The target was a 14-3-3 domain-containing protein from green plants (Viridiplantae).

Target sequence: MSSTREENVYLAKLAEQAERYEEMVEFMEKVAKTVDSEELTVEERNLLSVAYKNVIGARRASWRIISSIEQKEESRGNEDHVALIKDYRGKVETELGKICDGILNLWILTLFPLRLWPSPKCFT

Starting minibinder: PPSRRERRMRMLRQLYDGGEDLLDIIAELAKAIEEGKSDEEINALFARADAIFAFFMKLYKKFRRSQ

Modelled complex:
């Protein structure tokens, strides 16, 4: 059962305050699917961008920490630990593909309308 | 010379950075248009956005082929 656009925007703001950014993305993706890309408000575009920025940032932070620990275990010769760490890092890297797809969709939804803004663009 | 592993790790770092750069330039463009910046300033931001997007897409295509 789908929530209304206004309810999803409210829940996205609540999720932001609660630092539940993956849910924040989910709420804003429902908003984006409910409307034409031409109808996203500036607020809605910003909320979706904020949500993705936090989601990708958390994955990068995790990736950096795991990669650092991997390097340390390599220098210590702990090959069994290195194999485990590589597997775990792979899980974080696999999630990156879905996040990148989301960012590309946001790019389409936001950049295309901004290029149509009333500006006499020189095509060079 | 960098190993295959080192090249992959660098590519992933750049992909994370590129994703954040895309999000930042979207916000910067929206703000510039809302504030009524000159056409010259806005066109410069679009040129930067195109460069960031091209670089991100190059890395993302490589990443997807490796999945």

Every structure and every effect on binding described here was computed from a model of the interface, not measured.

## Mutant 1: R13W/L22Q

In the binder's first helix, R13 lay against target W63, and L22 against target I103 and W107. The R13W/L22Q mutant was predicted to bind far less strongly than the starting design and was discarded. No reliable complex emerged. Glutamine may have suited the hydrophobic patch poorly, but either replacement could have been responsible.

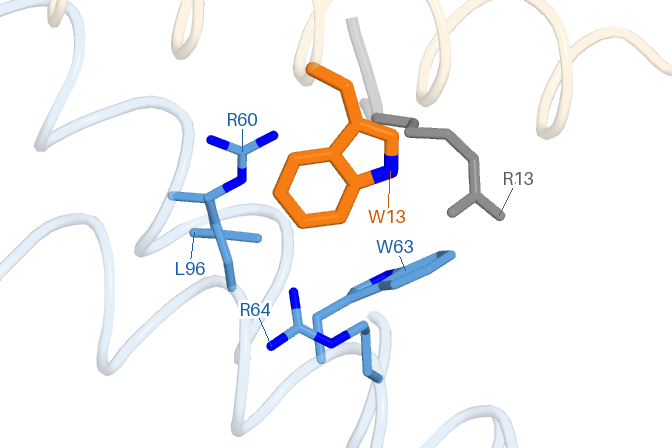
R13W near target R60, W63 and L96, with the old side chain gray, the new one orange and target residues blue. Here and below, any dashes link polar atoms that lie close in one sampled model; the text goes by what most predictions agree on, which may be fewer bonds.

## Mutant 2: A30N

Binder A30, in helix 1, had no consistent target contact. When A30N was introduced, the modelled complex was much tighter, and this became the parent sequence for further replacements. Asparagine hydrogen-bonded to target R45 and N46, probably reaching a polar patch that alanine's methyl group could not use.

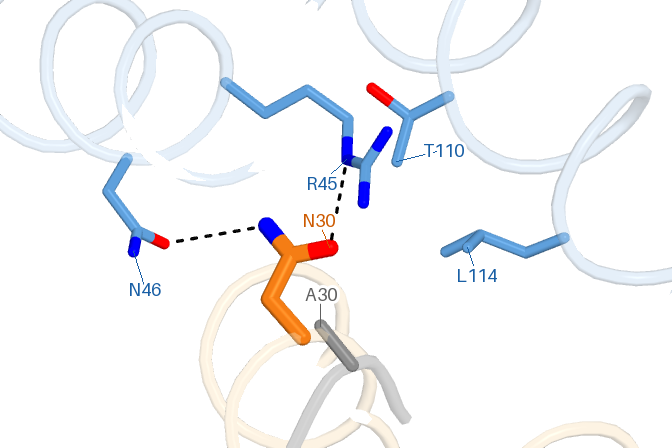
A30N near target R45 and N46.

## Mutant 3: M9K/F53N

M9 in helix 1 touched target W63 and R89, while F53 in helix 2 touched target L104 and W107. Introducing M9K/F53N gave tighter predicted binding, and both replacements were kept. K9 retained W63, N53 retained W107, and binder F46 and F56 gained packing against target W107 and I103, respectively. The helices may have settled more favorably, though neither replacement could be credited alone.

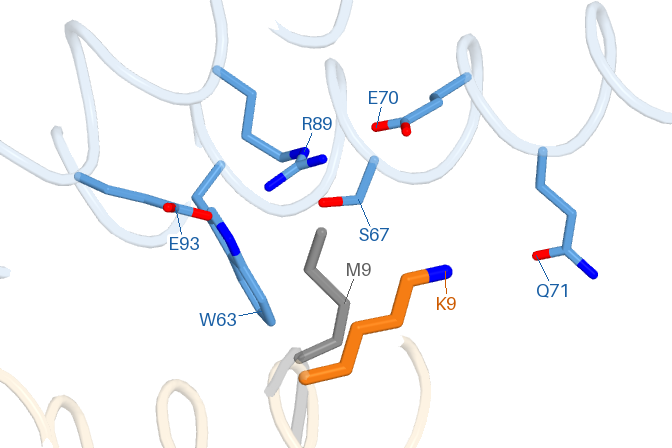
M9K near target W63, R89 and E93.

## Mutant 4: F63Y

F63, late in helix 2, rested against target E93. F63Y behaved as a compromised binder in the prediction and was dropped. The hydroxyl hydrogen-bonded to the E93 backbone, while binder Y16 lost its backbone hydrogen bond to target R60. The new bond perhaps came at the expense of fit elsewhere.

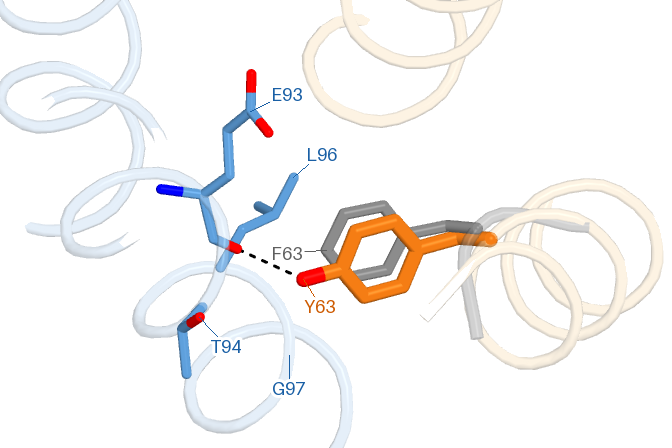
F63Y near target E93, L96 and G97.

## Mutant 5: R5E/L29K

In helix 1, R5 formed a salt bridge with target E74 and sat near target K86, while L29 grazed target W107, T110 and L114. R5E/L29K was predicted to bind less strongly than the parent sequence, which was retained. E5 paired with target R89 but approached the like-charged E70, and K29 remained peripheral. Repulsion may have contributed, as may the loss of the packing that binder F46 and F56 had gained.

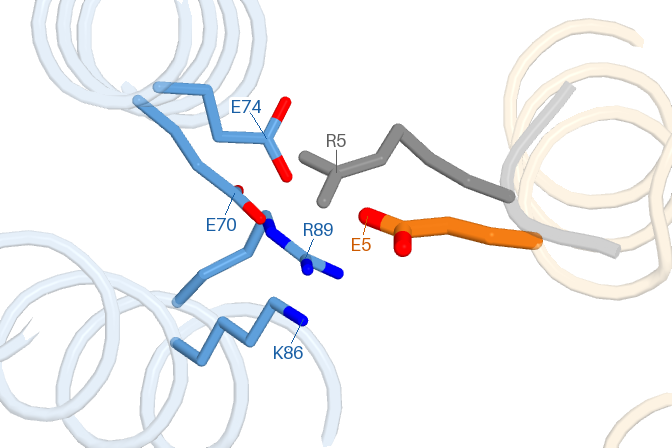
R5E near target E70, E74, K86 and R89.

## Mutant 6: R8Y/L12T/Y16F/Y60F

In helix 1, R8 paired with target E93 near target R89, L12 touched target W63 and E93, and Y16 lay among target I56, R59, R60, W63 and L96. Y60 in helix 2 hydrogen-bonded to target G97 and D101. With R8Y/L12T/Y16F/Y60F, the modelled complex was tighter, and all four were carried forward.

Y8 hydrogen-bonded to E93, and T12 kept only W63. Both phenylalanines preserved the ring packing without the hydroxyl bonds. Relief of repulsion from R89 was one plausible benefit, but no replacement was isolated.

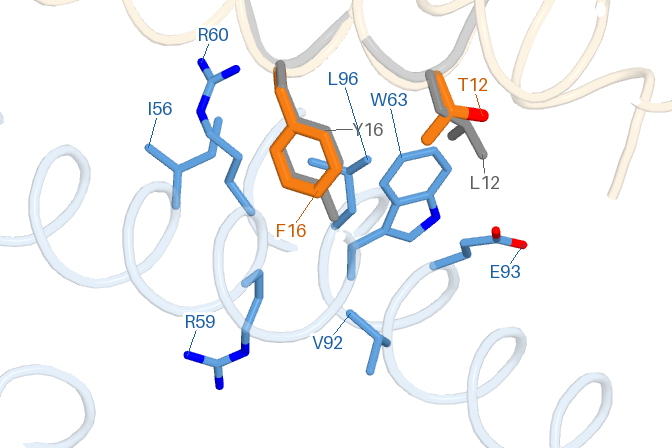
Y16F and L12T near target I56, R60, W63 and L96.

## Mutant 7: T12V

T12 in helix 1 leaned on target W63. Introducing T12V left predicted binding steady, so threonine stayed. The similarly shaped valine made the same contact, suggesting that the hydroxyl mattered little.

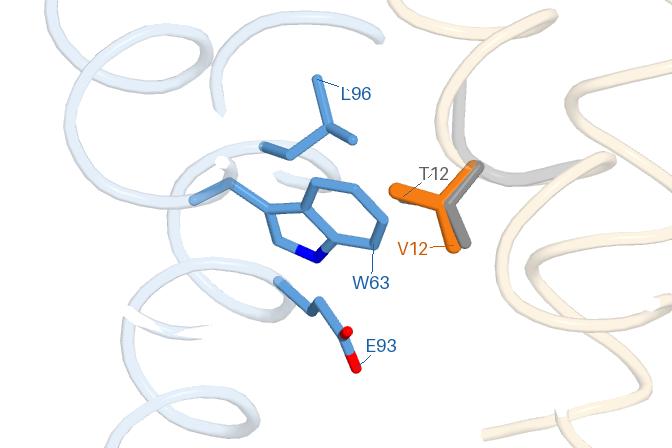
T12V near target W63, E93 and L96.

## Mutant 8: L23Y/F56Y

L23 in helix 1 sat among target S49, Y52, K53 and I103, and F56 in helix 2 covered target C100, I103 and L104. L23Y/F56Y was modelled as a severely compromised binder and was rejected. It could not be placed reliably. A bulkier ring at 23 or a buried hydroxyl at 56 might have disrupted close packing.

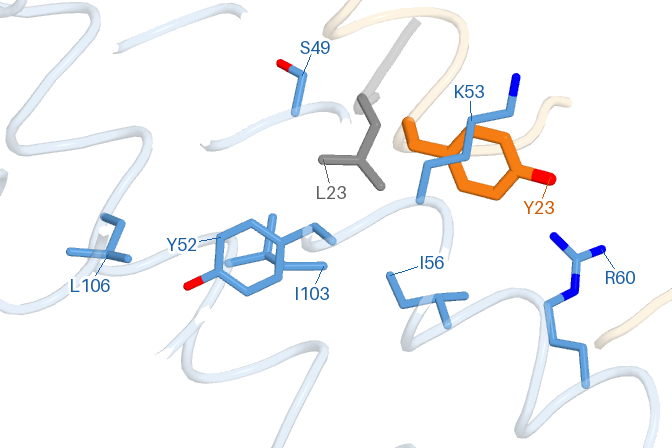
L23Y near target S49, Y52, K53 and I103.

## Mutant 9: Y8K/K9I/G19M/L29N

Along helix 1, Y8 bonded to target E93 and K9 touched target W63. G19 only brushed target I56 and I103, as L29 did W107. Y8K/K9I/G19M/L29N was predicted to bind far less strongly than the parent sequence and was set aside.

K8 lost E93, I9 added target R89, and N29 stayed marginal. M19 pressed against target I56, L96 and C100, while binder R13 lost W63 and binder E20 lost target I56 and R60. Methionine may have wedged the helix away, although the other replacements confounded that reading.

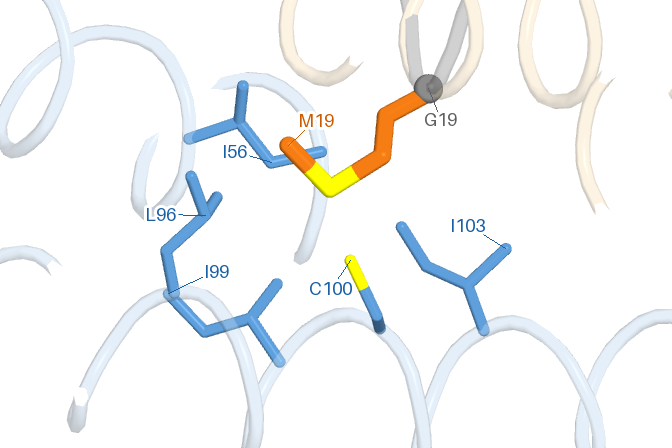
G19M near target I56, L96, C100 and I103.

## Mutant 10: D17Q

D17 in helix 1 formed a salt bridge with target R60. When D17Q was introduced, computed binding was essentially no different, and aspartate remained. Glutamine hydrogen-bonded to R60 and lay against it, so a neutral polar partner apparently sufficed.

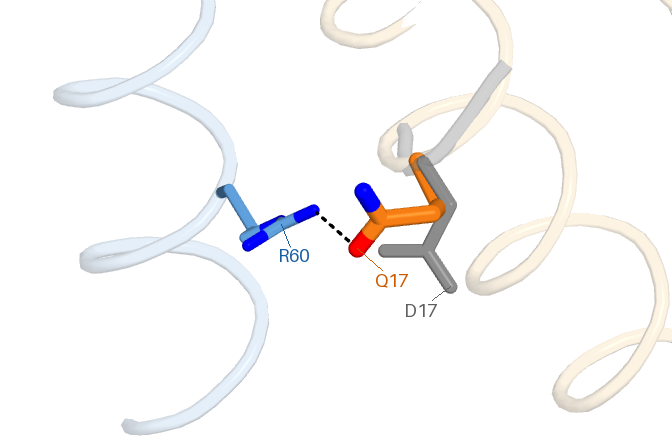
D17Q beside target R60.

## Mutant 11: A49G

A49 in helix 2 touched target W107. Introducing A49G gave steady predicted binding, and the parent sequence stood. Glycine hardly reached the ring, but binder L29 now packed there, possibly compensating.

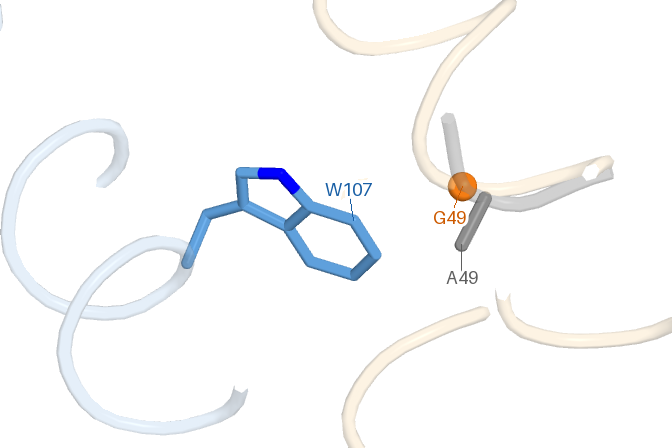
A49G beside target W107.

## Mutant 12: A27L

A27 in helix 1 skimmed target S49. A27L behaved in the model as a binder equivalent to the parent sequence and was not adopted. Leucine contacted target N46 and S49, polar residues that probably offered little hydrophobic reward.

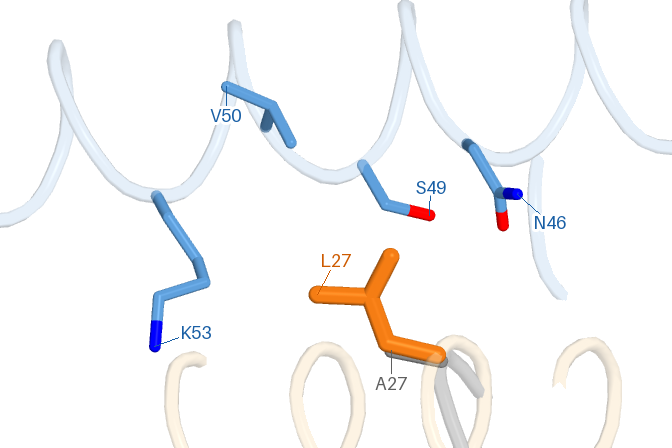
A27L near target N46 and S49.

## Mutant 13: R13K/D17Q/E40N/I42Y

In helix 1, R13 touched target W63 and D17 paired with target R60. In helix 2, E40 had no regular partner and I42 met target W117. R13K/D17Q/E40N/I42Y was predicted to bind about as strongly as the parent sequence, which was kept. K13 and Q17 held the same partners, N40 stayed free, and Y42 shifted to target L114, seemingly an even exchange overall.

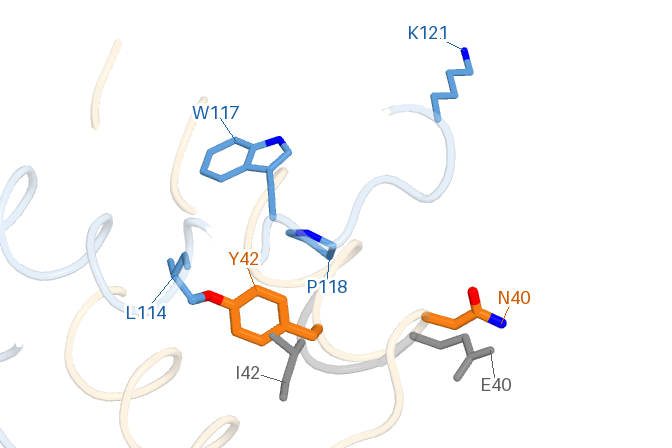
I42Y and E40N with target L114, W117 and P118.

## Mutant 14: F16M/N43L

F16 in helix 1 nestled among target I56, R59, R60, W63 and L96, while N43 in helix 2 hydrogen-bonded to target loop residues W117 and S119. With F16M/N43L, the predicted complex was much weaker, and neither replacement was kept. No dependable arrangement was found. Losing the aromatic ring, the amide's hydrogen bonds or both could have explained this.

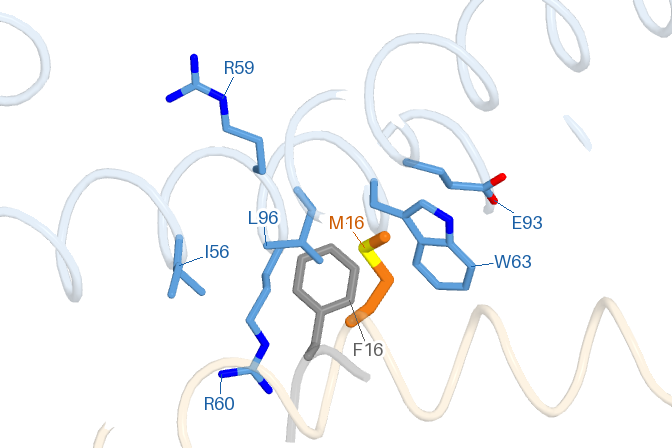
F16M near target I56, R60, W63 and L96.

## Mutant 15: M57Q

M57 in helix 2 rested on target L104. Introducing M57Q held computed binding steady, and methionine stayed. Glutamine touched L104 too, suggesting that a polar chain of similar length was enough.

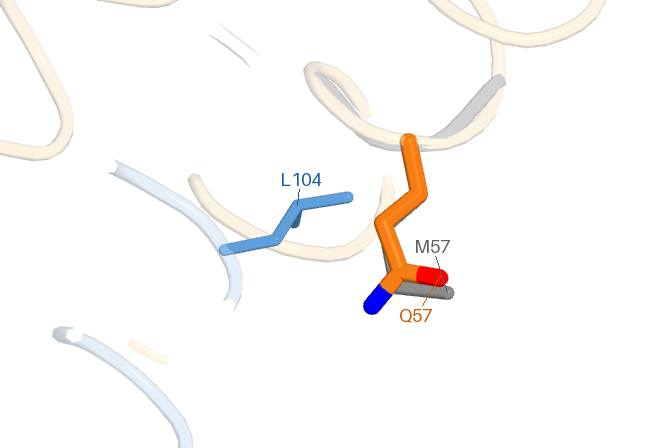
M57Q beside target L104.

## Mutant 16: A27M/I42V/A49K/F60K

A27 in helix 1 grazed target S49. In helix 2, I42 met target W117, A49 met target W107, and F60 covered target G97, C100, D101 and L104. A27M/I42V/A49K/F60K behaved as a greatly compromised binder in the prediction and was discarded.

M27 touched S49, V42 lost contact, and K49 lay against W107. K60 gained a salt bridge with D101, but binder F46, F56 and F63 each lost some packing. Placing charges on largely hydrophobic surfaces was a likely cost, though no single cause was established.

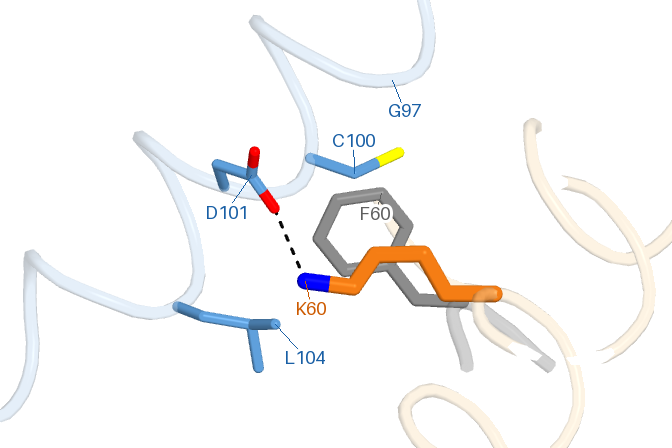
F60K near target G97, C100, D101 and L104.

## Mutant 17: T12L/F60Y

Binder T12 touched target W63, and F60 lay across target G97, C100, D101 and L104. T12L/F60Y, restoring two starting residues, was predicted to bind about as strongly as the parent sequence and was not carried forward. L12 kept W63, and Y60 regained hydrogen bonds to G97 and D101, which perhaps only repaid the cost of shedding water. This hinted that mutant 6 owed its gain more to R8Y, Y16F or both.

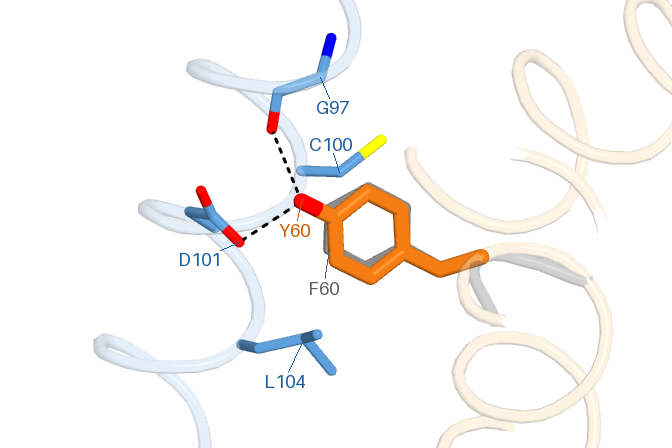
F60Y near target G97, C100, D101 and L104.

## The final design

The best design combined R8Y/M9K/L12T/Y16F/A30N/F53N/Y60F and was predicted to bind far more strongly than the start.

Final sequence: PPSRRERYKRMTRQLFDGGEDLLDIIAELNKAIEEGKSDEEINALFARADAINAFFMKLFKKFRRSQ

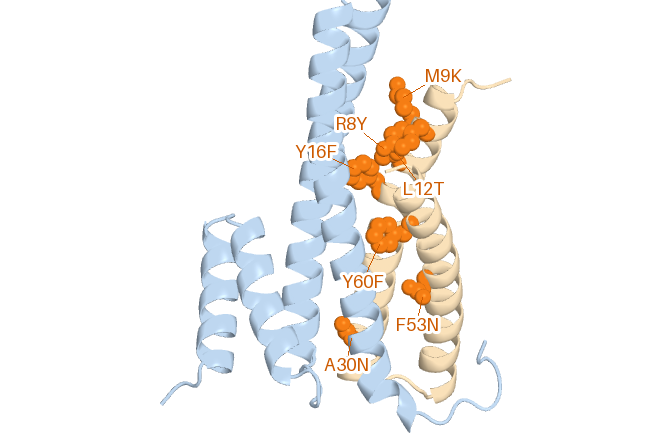
The final complex, with the target pale blue, the binder pale orange and side chains differing from the start as orange spheres.

## What the target wanted

The predictions favored a hydrophobic core: an aromatic ring at binder 16 beside target W63 and L96, leucines at 22 and 23 around target I103, and phenylalanines at 46, 56, 60 and 63 along the target surface from E93 to L114.

Around that core they favored well-placed polar groups, most clearly asparagine at 30 facing target R45, the only single replacement to bring a gain. The favored design also kept N43 bonded to the target loop, and D17, E20 and D24 opposite target R60 and K53. Binder positions 12, 17, 27, 49 and 57 each tolerated an individual replacement.

The predictions disfavored tyrosine at 63. Less certainly, because these replacements came in groups, they argued against added bulk at 19 or 23, polar or charged groups at 22 or 56, lysine at 49 or 60, charge reversal at 5, and loss of the ring at 16 or the amide at 43.